Exploring a nanobody's interface with a molybdopterin synthase sulfur carrier

The target, the sulfur carrier subunit of molybdopterin synthase from Chloroflexota: MPIVKIPAPLRAYVDGQKAIIIDGSTVSETVLNLAEKYPSIRQQIFDPEGRLRAFIKIFVEKENIKELIDGLDIDIQESDSLVIIASIAGGQ

The starting binder, a nanobody of 121 residues: QVQLVESGGGLVQAGGSLRLSCAASGYTSSIDQIGWFRQAPGKEREGVAAMVIEYDIPLYADSVKGRFTISRDKGKNTVYLQMDSLKPEDTATYYCAALTLDDSLVASFHWGQGTQVTVSS

Backbone model:
């Protein structure tokens, strides 16, 4: 099961955890499962229509390489980590 | 209070290189990201590059990918922007910026005074 790394400002919504093991085989499935397990984080990362907010970026760490994912249907493996980031370049 | 001091700007010919520095001092414990914005005359300020401090993840605007490299010296709270293969269109005032985020991901920016980069053809 992949690890999801939580940005510091949002850790209060996930019981103060920096990283959470969440089941999922794609980026979108994993982030949705995170929000299902911790409903209070949902409003911080998704818009009311269920899409990621424009300034949220998700990186996939594959073994020793960090890669920005530009799509939510990207397959992920058990050894992968997701890093949720609010991007300075994303318009805020 | 966070204070940001940029240096390293100047005049360079197209194809040349410059290295910008940004030293952060003061209250720095809540900074999420530190990086660089630029503004050319008659244009809006735009993001260039940023470092996500906790994870050392670099972020780049598409227009500078492969040419610019952001790095950080943890010991000095200093962020560097190595600018290679410079083009006249990179001419701008470059501002260091620090980003803090609240628990609703609302950003507050702290800006440096800016340093001029001029690329002649």
């Amino acid at each position: 099961m992949p690890i999801v790394k939580i940005p510091a400002p949002l850790r209060a919504y996930v019981d103060g955890q920096k990283a959470i093991i969440i089941d999922g085989s794609t980026v979108s499935e994993t982030v949705l499962n995170l929000a299902e397990k911790y409903p209070s984080i949902r409003q911080q990362i998704f818009d009311p229509e269920g899409r990621l907010r424009a300034f949220i970026k998700i990186f996939v760490e594959k073994e020793n390489i960090k890669e920005l994912i530009d799509g939510l249907d990207i397959d992920i493996q058990e050894s992968d980590s997701l890093v949720i980031i609010a991007s300075i370049a994303g318009g805020q | 209070q966070v204070q940001l001091v940029e240096s390293g700007g100047g005049l360079v010919q197209a194809g040349g290189s410059l290295r910008l520095s940004c030293a952060a001092s003061g209250y720095t414990s809540s900074i999420d990201q530190i990086g660089w914005f630029r503004q050319a005359p008659g244009k809006e300020r735009e993001g260039v590059a940023a470092m996500v401090i906790e994870y050392d993840i670099p972020l780049y605007a598409d227009s500078v990918k492969g040419r610019f490299t952001i790095s950080r010296d943890k010991g000095k709270n200093t962020v560097y922007l190595q600018m290679d293969s410079l083009k006249p269109e990179d001419t701008a005032t470059y501002y260091c910026a620090a980003l803090t985020l609240d628990d609703s991901l609302v950003a507050s920016f702290h800006w440096g005074q800016g340093t001029q980069v001029t690329v002649s053809s």

The site combined a helical patch around the target's P9, R11 and Y13, a strand surface including F59, V83 and I85, and the stretch from A86 to I88 near its C-terminus. The nanobody's CDR2 lay against the strands, CDR3 reached the helical patch, and framework and CDR3 side chains gathered around I88. Residues are numbered sequentially along each chain, without an antibody numbering scheme.

Nothing was tested at the bench, so all structures and binding effects here are model predictions. Each step made one substitution in the parent, the best binder up to that point.

Step 1. Q33R replaced a CDR1 glutamine that hydrogen-bonded to the backbone of the target's A86. The result was a large predicted loss, and the complex could no longer be modelled reliably. Arginine may be too long to fit where glutamine met the backbone.

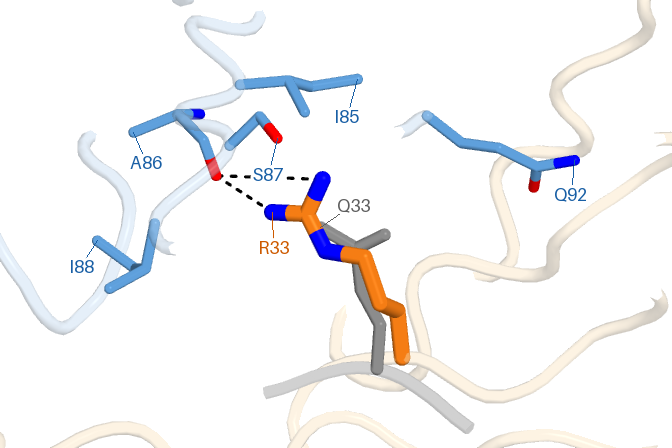
Q33R beside the target's I85, A86, S87, I88 and Q92, with the old side chain gray, the new one orange and target residues blue. Each close-up shows one of several predicted models, with close polar atoms joined by dashes; the text follows the consensus of the predictions, so the two can differ.

Step 2. A107G removed the methyl group from a CDR3 residue that had no consistent contact with the target. The variant underperformed in silico. Glycine made no contact either, so the interface offers no explanation, though a more flexible loop could be responsible.

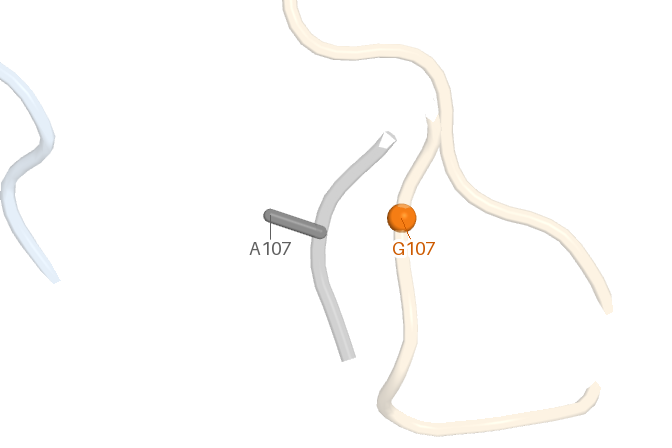
A107G, with the old binder overlaid on the new pose and no target residue near enough to draw.

Step 3. L105D put a charge in place of a CDR3 leucine that rested against the target's P9, L10, F55 and A86. Predicted affinity was essentially unchanged, and the parent was kept. The aspartate only grazed R11, and the binder repositioned, with its I57 leaving V83 and I85 while its L99 reached P9 and its D62 reached Q92. The new contacts may have offset the lost ones.

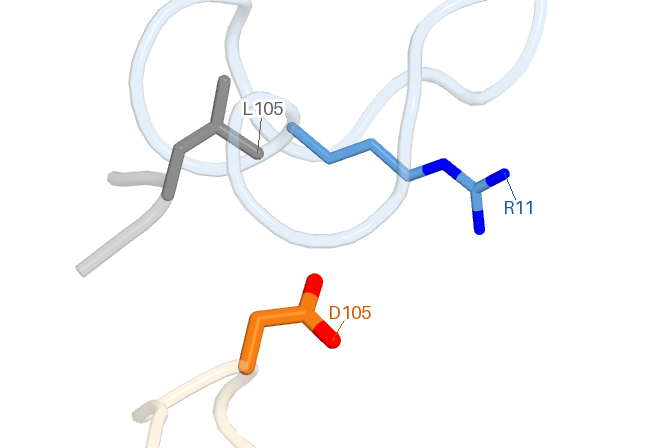
L105D near the target's R11, with the old binder overlaid on the new pose.

Step 4. L101F enlarged a CDR3 residue that touched the target's P9. This was a predicted gain, and the variant became the parent. The phenylalanine covered both A8 and P9, and in an adjusted pose the binder's L105 met R11, although its D103 lost Y13 and its I57 lost V83. A flat ring plausibly suits the small, nonpolar surfaces of alanine and proline.

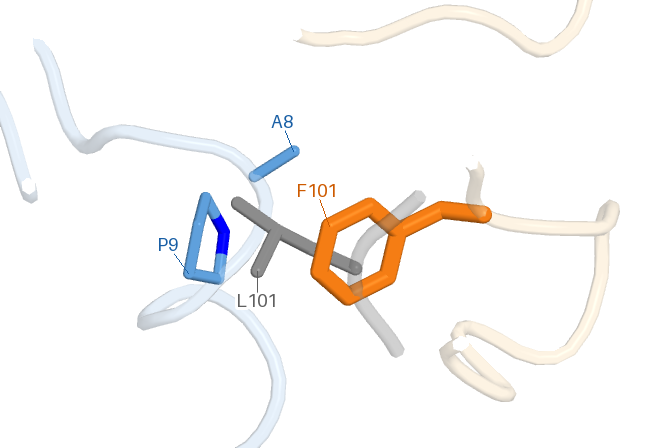
L101F against the target's A8 and P9, with the old binder overlaid on the new pose.

Step 5. D32N neutralized a CDR1 aspartate that only brushed the target's A8 and P9. The substitution was predicted to diminish binding. Asparagine brushed the same pair, while the binder's L105 lost its contact with R11. Such slight local contacts leave the cause unclear.

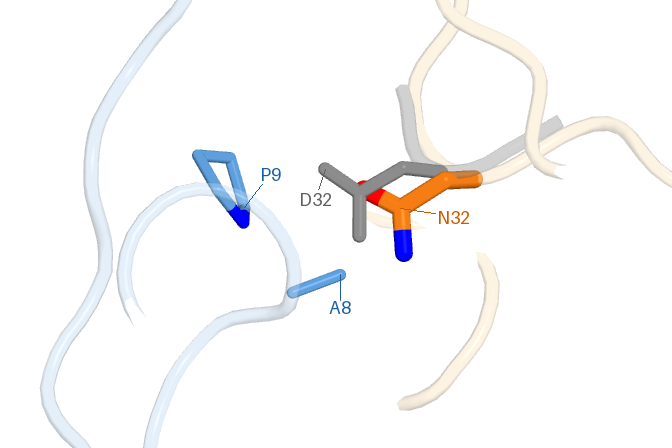
D32N near the target's A8 and P9.

Step 6. D103P introduced proline at a CDR3 position that had no steady hold on the target in this parent. Predicted binding stayed about level, and the substitution was not kept. The proline also stayed clear of the target. A backbone hydrogen bond appeared between the binder's G47 and the target's G90, with no evident benefit.

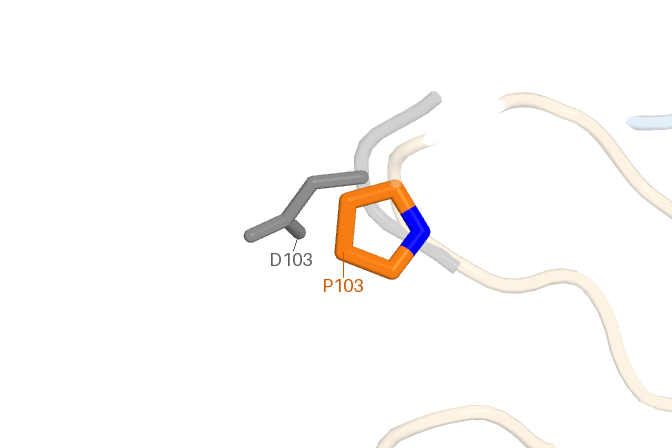
D103P, with no target residue within drawing range.

Step 7. I57Y altered a CDR2 isoleucine nestled against the target's F59, K66 and I85. Predicted affinity decreased. Of those partners, tyrosine kept only F59, and the binder's nearby Y55 lost K5. The long ring probably fitted this strand surface less well than a compact, branched side chain.

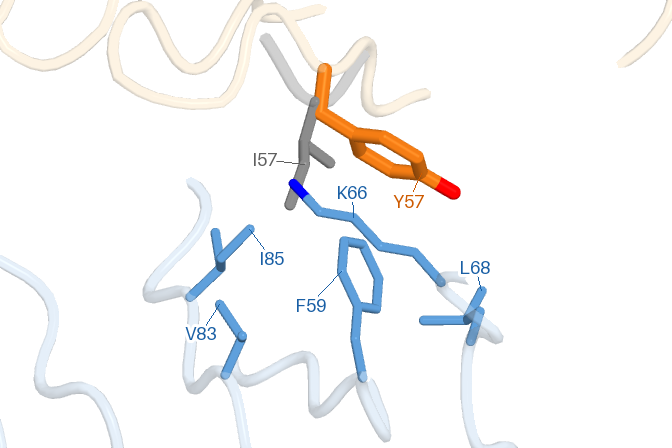
I57Y among the target's F59, K66, L68, V83 and I85.

Step 8. L59F swapped out a CDR2 leucine that contacted the target's F59 and S87. It underperformed the parent in silico. The new ring reached the target's K57, I85 and S87, but the binder's E54 lost its salt bridge to R11, its Y55 lost K5 and its I57 lost K66. Making room for the ring seems to have unsettled the rest of CDR2.

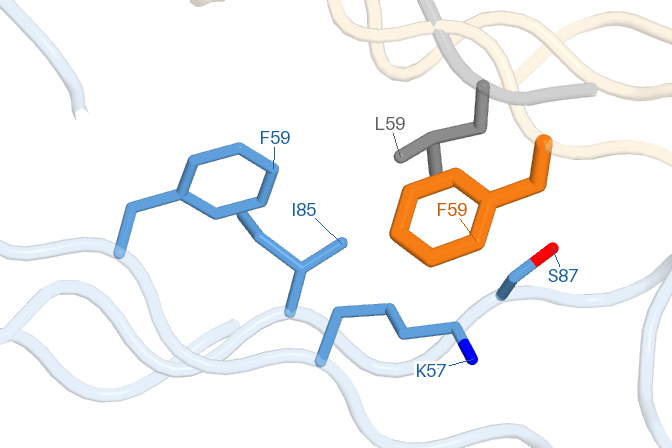
L59F beside the target's K57, F59, I85 and S87.

Step 9. L105W replaced the CDR3 leucine, which now lay against the target's R11 and A12. The outcome was a predicted loss. Tryptophan kept R11 but touched G16 instead of A12. Since aspartate had been tolerated here in an earlier parent, bulk may matter more than polarity.

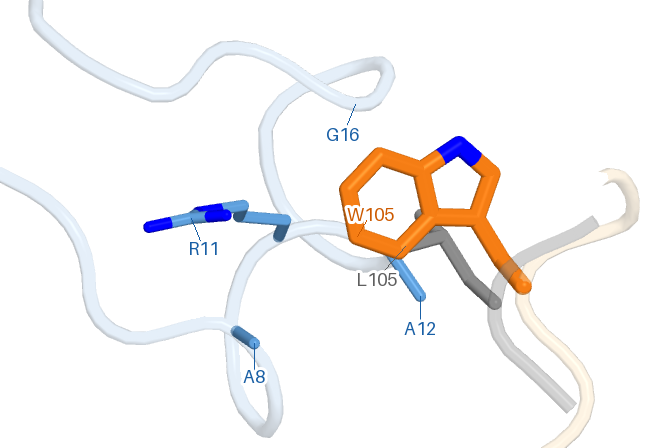
L105W near the target's A8, R11, A12 and G16.

Step 10. I57F returned to the isoleucine that touched the target's F59, K66 and I85. Predicted affinity fell. Phenylalanine retained F59 and I85 and traded K66 for L68, while the binder's V52 and Y55 both lost I85, and Y55 also lost K5. With both aromatics faring poorly, the ring itself is a likelier problem than tyrosine's hydroxyl.

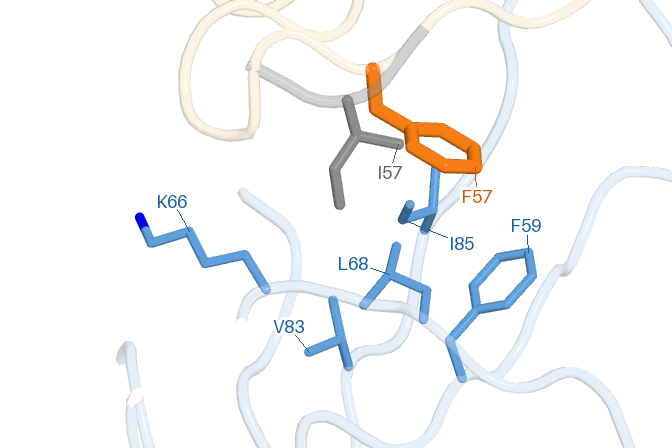
I57F among the target's F59, K66, L68, V83 and I85.

Step 11. F109V shrank a CDR3 residue that leaned on the target's I88. This was predicted to diminish binding. Valine made no lasting contact with the target, probably because it was too short to help bury that isoleucine.

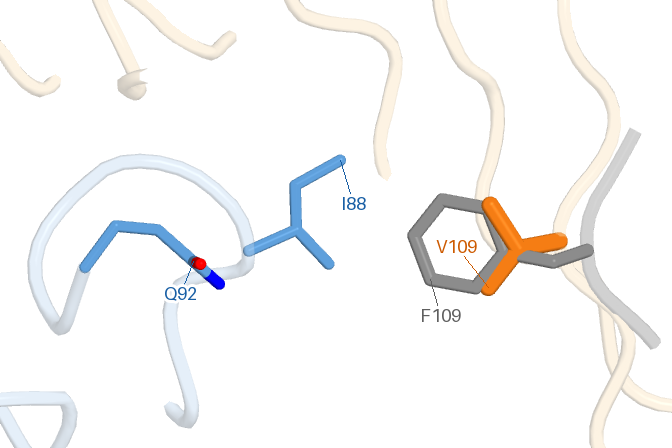
F109V near the target's I88 and Q92.

Step 12. L99I moved the branch point of another CDR3 side chain touching the target's I88. The variant outperformed the parent in silico and replaced it. Isoleucine still met I88, but the binder settled differently: its Y55 hydrogen-bonded to R11, its I57 regained V83 and its F101 exchanged A8 for A86. Meanwhile, its L105 left R11 and its Q33 lost a hydrogen bond to the I88 backbone. The benefit may have come from this overall reseating.

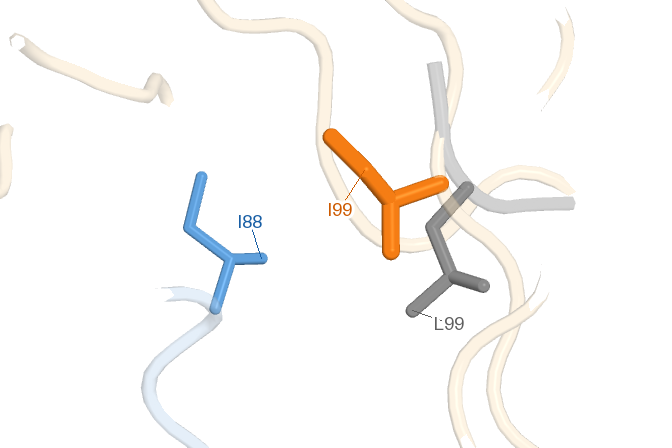
L99I beside the target's I88, with the old binder overlaid on the new pose.

Step 13. Q33P replaced the CDR1 glutamine, which now touched the target's I88 as well as bonding to the A86 backbone. Predicted affinity decreased sharply, and no dependable binding arrangement emerged. Proline cannot donate that hydrogen bond and may also distort the binder's backbone.

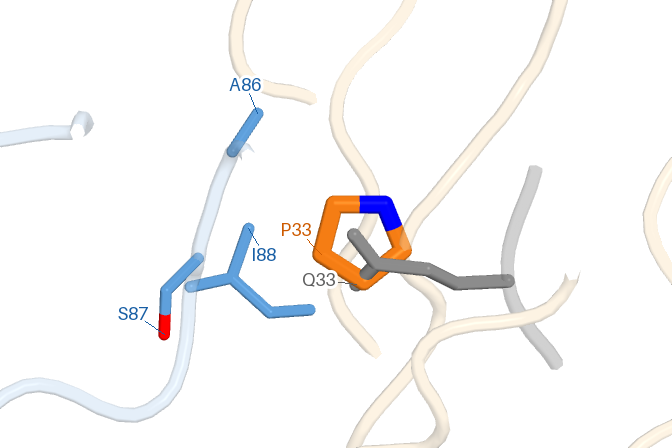
Q33P near the target's A86, S87 and I88.

Step 14. V52L lengthened a CDR2 side chain that sat against the target's I85. A large predicted loss followed. Leucine still touched I85, so the contacts do not account for the drop. One possibility is that the space was too tight for an extra carbon.

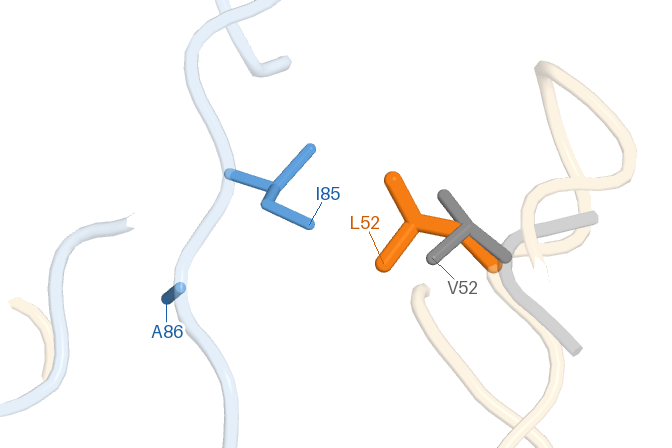
V52L beside the target's I85 and A86.

Step 15. F101W enlarged the CDR3 ring that contacted the target's P9, A86 and I88. It underperformed badly in silico. Tryptophan touched only A8 and P9, the binder's D103 lost the hold it had regained on Y13, and its Y55 lost the hydrogen bond to R11. New contacts from the binder's Q33 and L105 did not compensate. This spot appears to accommodate one ring better than two.

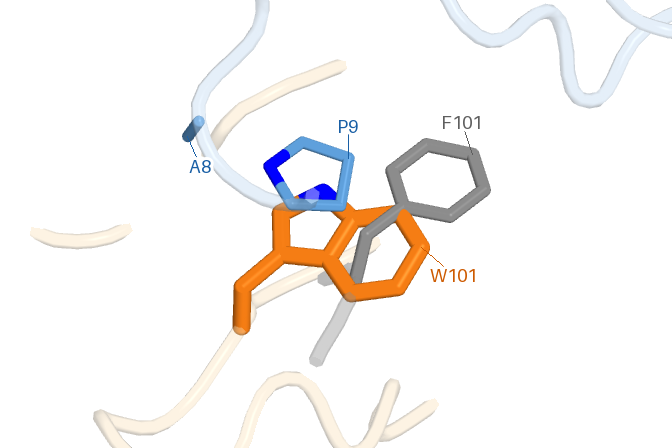
F101W against the target's A8 and P9, with the old binder overlaid on the new pose.

Step 16. Q33K put lysine in place of the glutamine that bonded to the target's A86 backbone and touched I88. It was predicted to diminish binding severely, leaving no credible model of the complex. Arginine, proline and lysine all gave this result, suggesting that the position depends on the size and hydrogen bonding of glutamine's neutral amide.

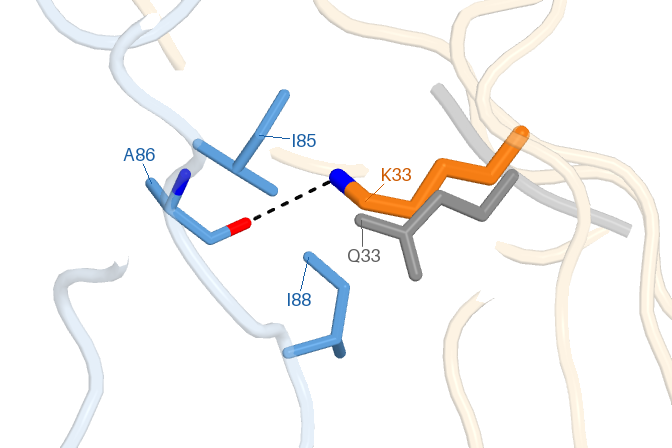
Q33K near the target's I85, A86 and I88.

Step 17. D103P was tried again, in a parent whose aspartate touched the target's Y13 and hydrogen-bonded to it through the binder's backbone. Predicted affinity increased, and the substitution was kept. Proline preserved both interactions and may have stiffened the loop in a shape suited to Y13. That would explain its lack of effect in step 6, when this position was not engaging the target.

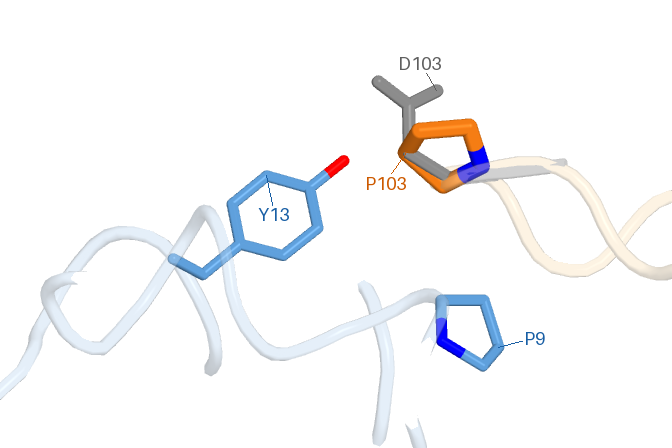
D103P beside the target's P9 and Y13.

The best design carried L99I+L101F+D103P, all in CDR3. Together they gave a large predicted gain over the start, although the modelled interface was only moderately certain.

Its sequence: QVQLVESGGGLVQAGGSLRLSCAASGYTSSIDQIGWFRQAPGKEREGVAAMVIEYDIPLYADSVKGRFTISRDKGKNTVYLQMDSLKPEDTATYYCAAITFDPSLVASFHWGQGTQVTVSS

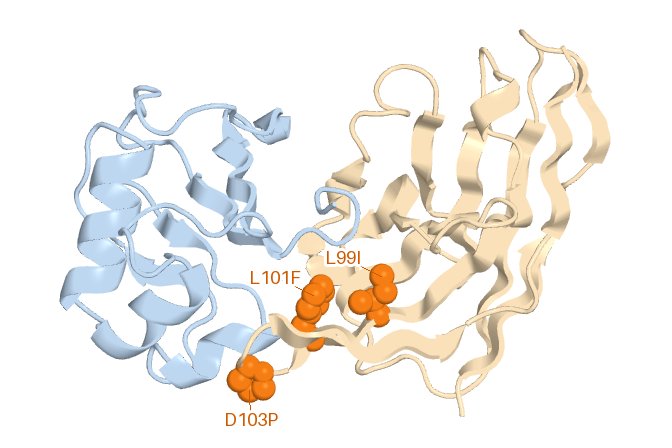
The whole final complex, with the target pale blue, the binder pale orange and the side chains that differ from the start as orange spheres.

For this target, the predictions favor a closely fitted, mostly hydrophobic surface with a few polar anchors. The target's I88 is best surrounded by the binder's F37, an isoleucine at 99 and phenylalanines at 101 and 109, with F101 also covering P9 and A86. The strand surface around the target's F59, V83 and I85 favors compact aliphatic side chains, namely the binder's V52, I57 and L59. Glutamine at binder position 33 supplies the hydrogen bond to the A86 backbone, and proline at 103 helps when the loop lies against Y13. The binder's E54 and Y55 pair with R11, though neither was varied.

The predictions argue against arginine, lysine or proline at binder position 33, leucine at 52, aromatic rings at 57 or 59, tryptophan at 101 or 105, and a short side chain at 109. They also favor keeping the binder's D32 and A107, even though these made little or no contact with the target.